The starting design is a 73-residue helical minibinder with a loop region near its N-terminus, and it has no well-defined position on its target, a peptidase C39 domain-containing protein from the Parcubacteria group. All structures and binding effects here are computed, not measured, and may be mistaken.

Target sequence: MRHDVPHKEQTNTYNCGPTCLEMLLGFYGVSYDPTEIETICDARPGKGTDNNNLVKAIEAAGMGPTVKENASLDDIIGAIKEGNPVVVNYFNCKSNVGHYSIVKGVDMDKNVLLLADPKNGDDYLLTFDHFQKHWHNHAKTIYAWMMYVNVSI

Starting binder: MSFSWLFAGGDDDDLTLRERLRAALKRLLVREQYARAARRSGTPAERAAYSPGSPAMRVERRIRRIIRRLLAA

Folding the sequences together gives this model.
């Protein structure tokens, strides 16, 4: 299963977080002010964006974020099956820094996640094993963090 | 849970259709959450665009009702 998340490349080395939010809001067809997203996310060189600032930005847009730490791949798969792309914070081994990306799909036969990645590109593939090993922030103080917009059906 | 339906849509058409309908309904419900916030605190243009009586909002409500009926069947 995959979702048509509109891809956007990050415009500098530290704004992957707000770029993910613009992609997520684009998926829902929400025209929230990009400058407000940037202000709330407060992305900084060398530090990026705090997880809590991503959550605050979604709340400010009037949407209901669901946030998990110490989550599992089953939590991501469940959210995808329910129609929700998932924002994740993982260690990007290609650039050697903590990174935000959006999981837009999953292949259970090949055990891969399909990402709309603001640095590595659209349709970026990560294996379950690789993702699980690196599913932490840069400082290794937060593990298996995920966020998506959820509503009761 | 069968995982063979991922990416390719799978061979179980009723389960795949149901999951697509649930995804579409969630997308519309998230848009309604945003619309409620825009009605309360948006610019005059945003408040008008997301008015409950606007053509787009009326169409989205109808689509949500149809999808809920299909999921209940």

Each mutant is built on the best design so far, called the reference, and compared with it.

We begin with D13E, which lengthens an acidic side chain in the binder's loop. With no settled pose, Asp13 has no known partners. The predicted interaction is undisturbed. The pose stays uncertain, and the starting design remains the reference.

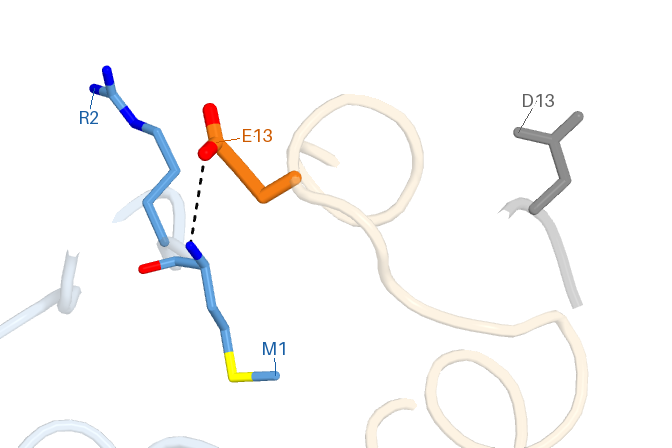
D13E near target Met1 and Arg2, with the old binder laid onto the new pose (old side chain gray, new one orange, target blue). Here and below, any dashes link polar atoms that lie close in one sampled model; the text follows the consensus of the predictions, so the two can differ.

G9T puts a branched, hydroxyl-bearing side chain in place of the flexible loop residue Gly9, whose contacts are also unknown. The modelled complex seems about as tightly bound as before. No pose emerges, and the substitution is set aside.

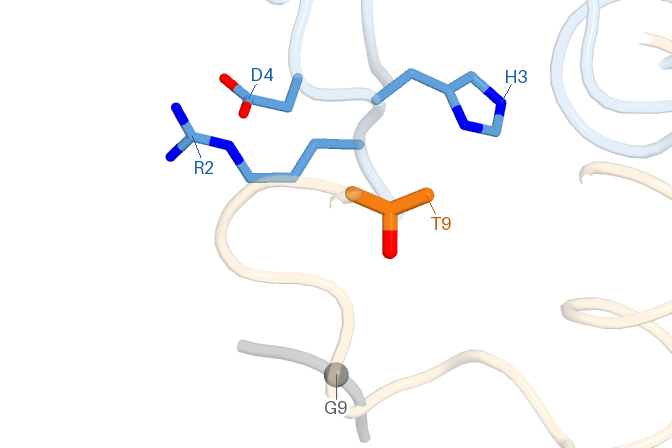
G9T near target Arg2, His3 and Asp4, with the old binder laid onto the new pose.

Y34N/R68S shortens two side chains with no assignable contacts, one in the binder's first helix and one in its third. Predicted affinity moves downward, so the pair is dropped. Without a reliable pose, we cannot say why.

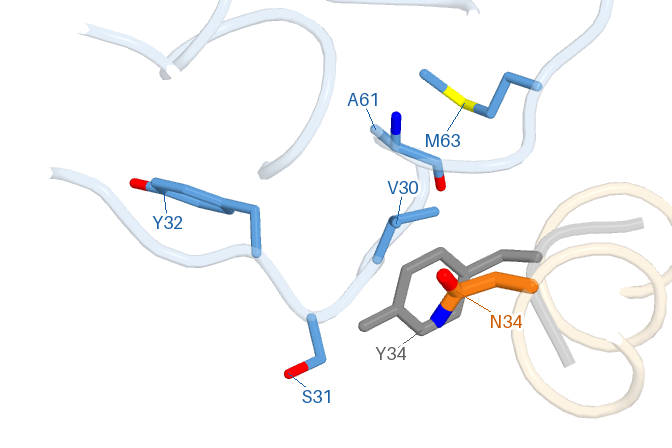
Y34N with target Val30, Ser31, Ala61 and Met63.

R27Q/L29F removes a charge and adds a ring in the first helix, again at positions with no established partners. The computed effect on binding is a reduction. The binder still fails to settle, neither substitution can be singled out, and the reference stands.

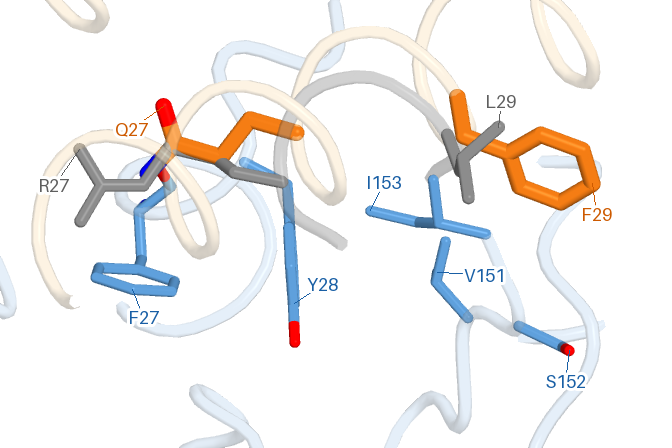
R27Q/L29F with target Phe27, Tyr28, Val151 and Ile153.

K26R exchanges one positive side chain for another in the same helix, where Lys26 has no defined contacts. The mutant is predicted to bind better and becomes the reference. A clear pose now appears. Arg26 forms a salt bridge with target Glu82, hydrogen-bonds to Asn150 and to the backbone of Glu82 and Val151, and lies against Val151 and Ile153. Its guanidinium group can donate several hydrogen bonds at once, which probably helps it bridge the target's Glu82 helix and C-terminal tail.

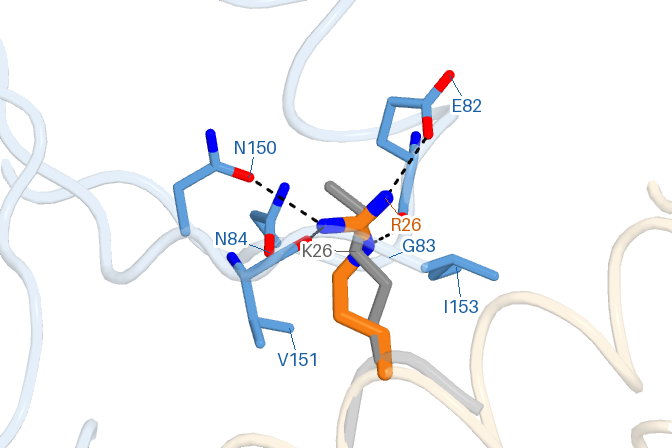
K26R with target Glu82, Asn150, Val151 and Ile153.

A23F enlarges binder Ala23, one helical turn away, which only grazes target Glu82 and Gly83. The target is expected to be held more tightly, and the substitution is kept. Phe23 rests against both residues and reaches target Met1 and His3, so the ring probably covers surface that a methyl group left open. The gain comes even though binder Leu15 leaves Met1, and binder Arg31 and Tyr50 lose hydrogen bonds to the target backbone.

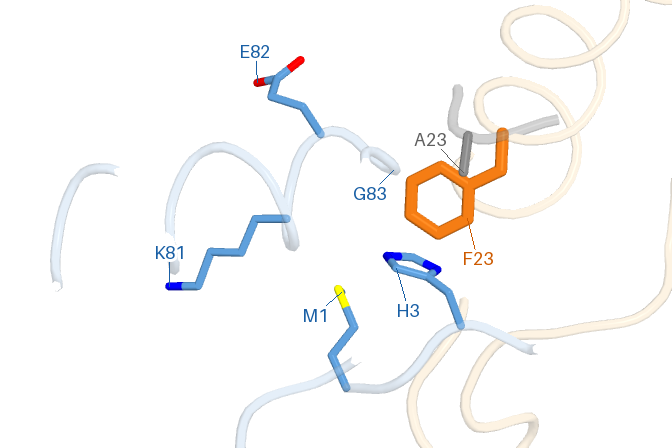
A23F with target Met1, His3, Glu82 and Gly83.

D13E is now tried in a docked binder, where Asp13 makes no lasting contact. The modelled interaction is essentially unaffected. Glu13 finds no partner either, and the reference is unchanged.

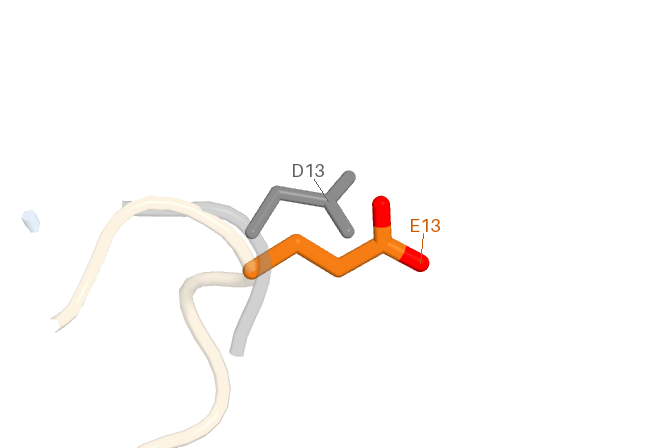
D13E, with no target residue near enough to draw.

A8M/G9L/Y34E combines two hydrophobic loop substitutions with an acid in the first helix. Ala8 brushes target Asp4, and Gly9 brushes Arg2 and Asp4. Tyr34 packs against target Val30 and Ala61 and hydrogen-bonds to the Ser31 backbone. The predicted complex seems far more loosely bound, and the mutant is discarded. The defined pose is gone. A charge in place of a well-packed ring is a plausible cause, though the loop substitutions may contribute.

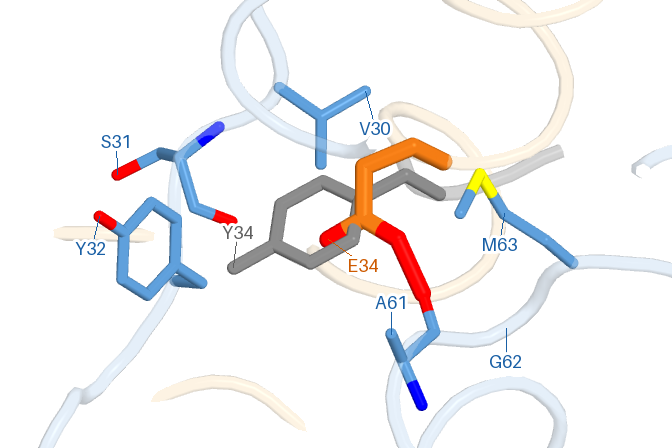
Y34E with target Val30, Ser31, Ala61 and Met63.

R22F puts an aromatic ring in the first helix, where Arg22 lies against target Ile153. Computed affinity falls steeply and the pose dissolves, so Arg22 stays. A hydrophobic neighbor might seem to invite phenylalanine, but target Glu82 is also close, and the site may need arginine's charge or flexibility.

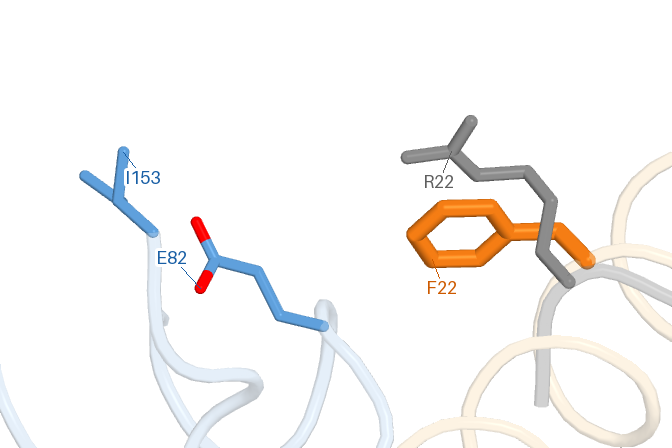
R22F with target Glu82 and Ile153.

Y50F removes the hydroxyl from Tyr50, a second-helix residue in marginal contact with target Ser31. The predicted effect is neutral. Phe50 makes no persistent contact, suggesting that the hydroxyl contributes little in this design. The reference keeps its tyrosine.

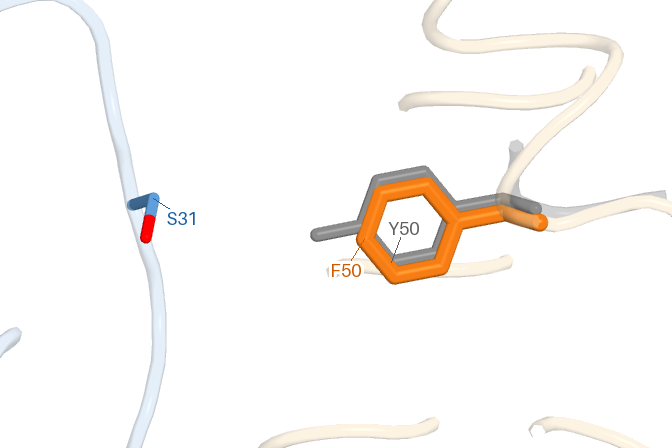
Y50F with target Ser31.

R26F/Y34L makes two first-helix positions purely hydrophobic. Arg26 supplies the salt bridge to target Glu82 and hydrogen bonds to Glu82, Asn150 and Val151, while Tyr34 engages Val30, Ser31 and Ala61. This mutant will likely bind far worse, according to the prediction, and is not kept. It has no dependable pose. Neither new side chain can hydrogen-bond, which may explain the loss, but their shares cannot be separated.

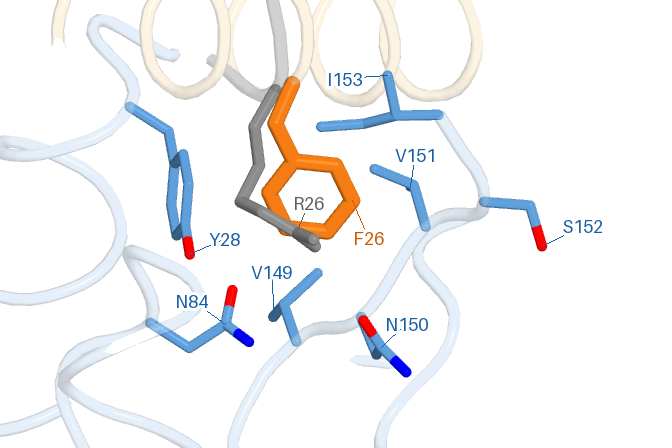
R26F near target Asn150, Val151 and Ile153, with the mutant laid onto the earlier design's pose.

A8R/R26K/E46L touches three parts of the binder. Loop residue Ala8 skims target Asp4, Arg26 holds its network around Glu82, and Glu46 in the second helix has no regular partner. The target is predicted to be held more tightly, and this becomes the reference.

Arg8 still only skims Asp4, while Leu46 now packs against target Ser31. Lys26 keeps the salt bridge and the hydrogen bonds to Asn150 and the Glu82 backbone, but not the one to Val151. Binder Arg31 and Tyr50 regain their hydrogen bonds to the backbone of target Tyr28 and Ser31, and binder Tyr34 reaches Met63, while a few packing contacts lapse elsewhere. Better seating around Ser31 may account for the gain, though no one substitution can be credited. Lysine evidently can serve at position 26 once its surroundings have changed.

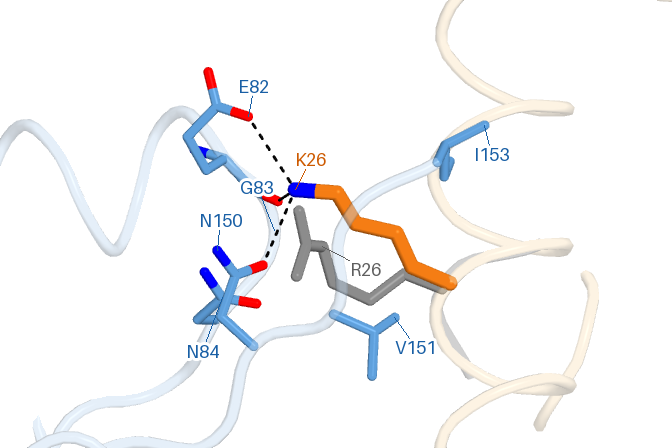
R26K with target Glu82, Asn150, Val151 and Ile153.

K26I replaces the lysine that bonds to target Glu82 and Asn150 and packs against Val151 and Ile153. The predicted interaction is undermined, so Lys26 stays. Ile26 preserves the packing but loses all the polar contacts, and added packing by binder Phe23 and Leu29 does not compensate. Because this substitution comes alone, it is good evidence that the position needs a charged hydrogen-bond donor as well as a nonpolar stem.

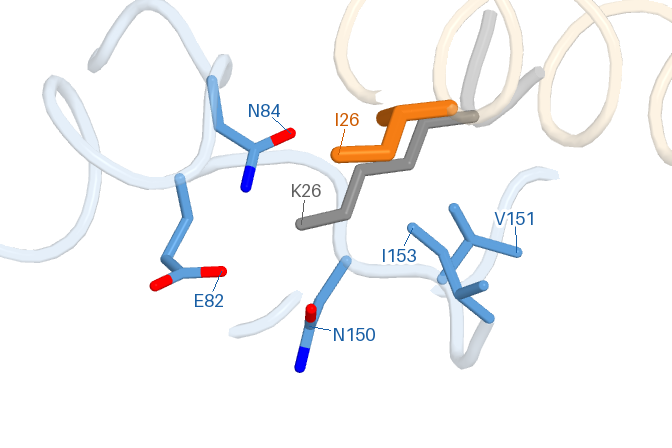
K26I with target Glu82, Asn150, Val151 and Ile153.

R8Y/R22Y/Y34R swaps arginines and tyrosines. Arg8 lightly touches target Asp4, and Arg22 now forms a salt bridge with Glu82 besides resting on Ile153. Tyr34 covers target Val30, Ser31, Ala61 and Met63. The modelled complex seems much more loosely bound, and the reference stands. The pose is lost, plausibly because a salt bridge is removed while a charge lands on a largely nonpolar patch.

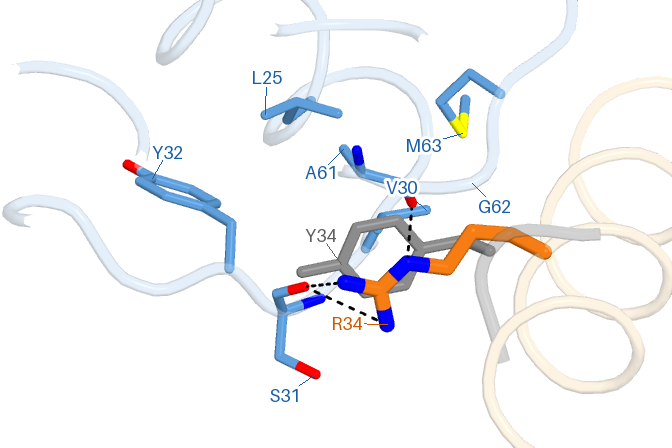
Y34R with target Val30, Ser31, Ala61 and Met63.

D13E returns in the current reference, where Asp13 still has no steady partner. Predicted affinity does not move appreciably. Glu13 also stays clear of the target, and although binder Arg8 gains a hydrogen bond to the backbone of target Gly26, the substitution is not adopted.

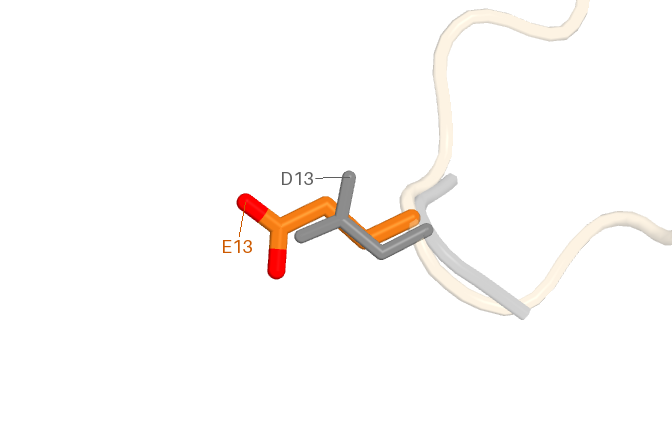
D13E, with no target residue within drawing range.

R22Y, on its own, replaces the arginine that pairs with target Glu82 and leans on Ile153. The computed effect is a large reduction, and the mutant is rejected. As with phenylalanine, no reliable pose survives. Adding a hydroxyl does not rescue the ring, which again suggests a need for a flexible, positive side chain.

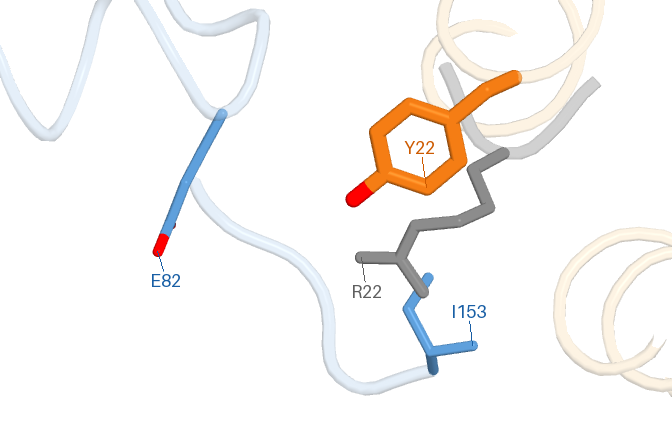
R22Y with target Glu82 and Ile153.

W5F/G9T alters the binder's loop, where Trp5 lies against target Tyr28 and Gly29, and Gly9 has no consistent contact. The mutant is expected to bind better and becomes the reference. Phe5 keeps the contact with Tyr28, and Thr9 both packs against and hydrogen-bonds to target His3. Binder Arg8 gains a main-chain hydrogen bond with Asp4 and bonds to the backbone of target Gly26 and Phe27. The loop appears to settle along the target's N-terminus. G9T alone made no difference in the undocked starting design, so it may need an established pose or the smaller ring at position 5.

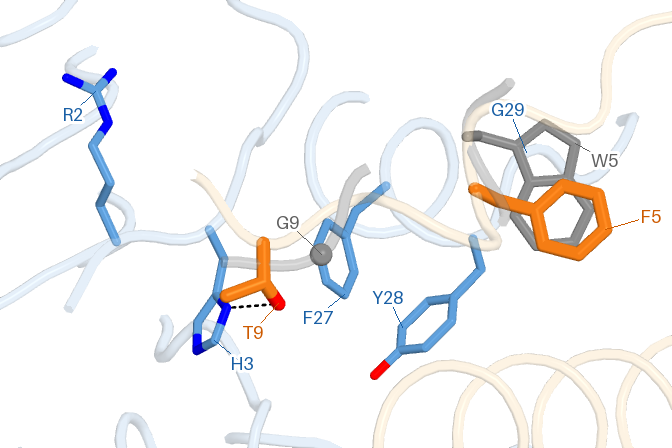
W5F/G9T with target His3, Phe27, Tyr28 and Gly29.

This mutant is the best design overall, with a confidently modelled interface and far better predicted binding than the start. It carries W5F/A8R/G9T/A23F/E46L, and position 26 has returned to lysine.

Final binder: MSFSFLFRTGDDDDLTLRERLRFALKRLLVREQYARAARRSGTPALRAAYSPGSPAMRVERRIRRIIRRLLAA

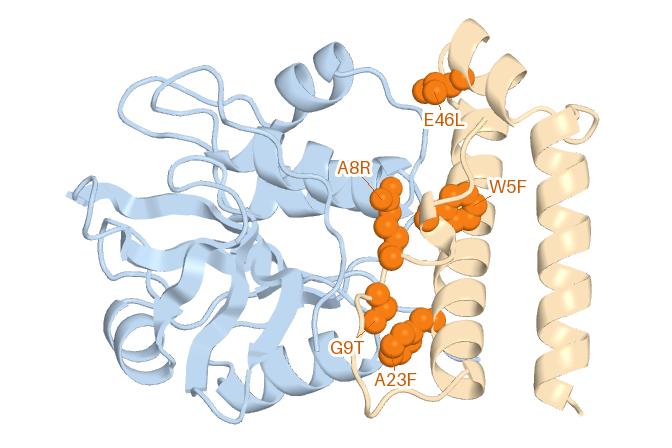
The final complex, with the target pale blue, the binder pale orange and side chains that differ from the start as orange spheres.

The predictions favor an interface centered on the binder's first helix. Position 26 wants lysine or arginine, to hydrogen-bond with target Glu82 and Asn150 while lying along Val151 and Ile153. Position 23 favors a large ring over target Met1, Glu82 and Gly83. Arginine is preferred at 22, even though it has no steady contact in the final model. Tyrosine suits position 34, against target Val30, Ser31, Ala61 and Met63, although it was only ever replaced alongside other substitutions. Binder Arg27, Val30 and Arg31 complete this face around target Tyr28.

At the edges, the models favor binder Phe5 on target Tyr28, Arg8 and Thr9 hydrogen-bonding along the target's N-terminus, and Leu46 beside Ser31, each supported only in combination. Conservative substitutions at 13 and 50 offer little. The predictions argue against aromatic rings at 22, purely hydrophobic side chains at 26 and, less conclusively, giving up the tyrosine at 34.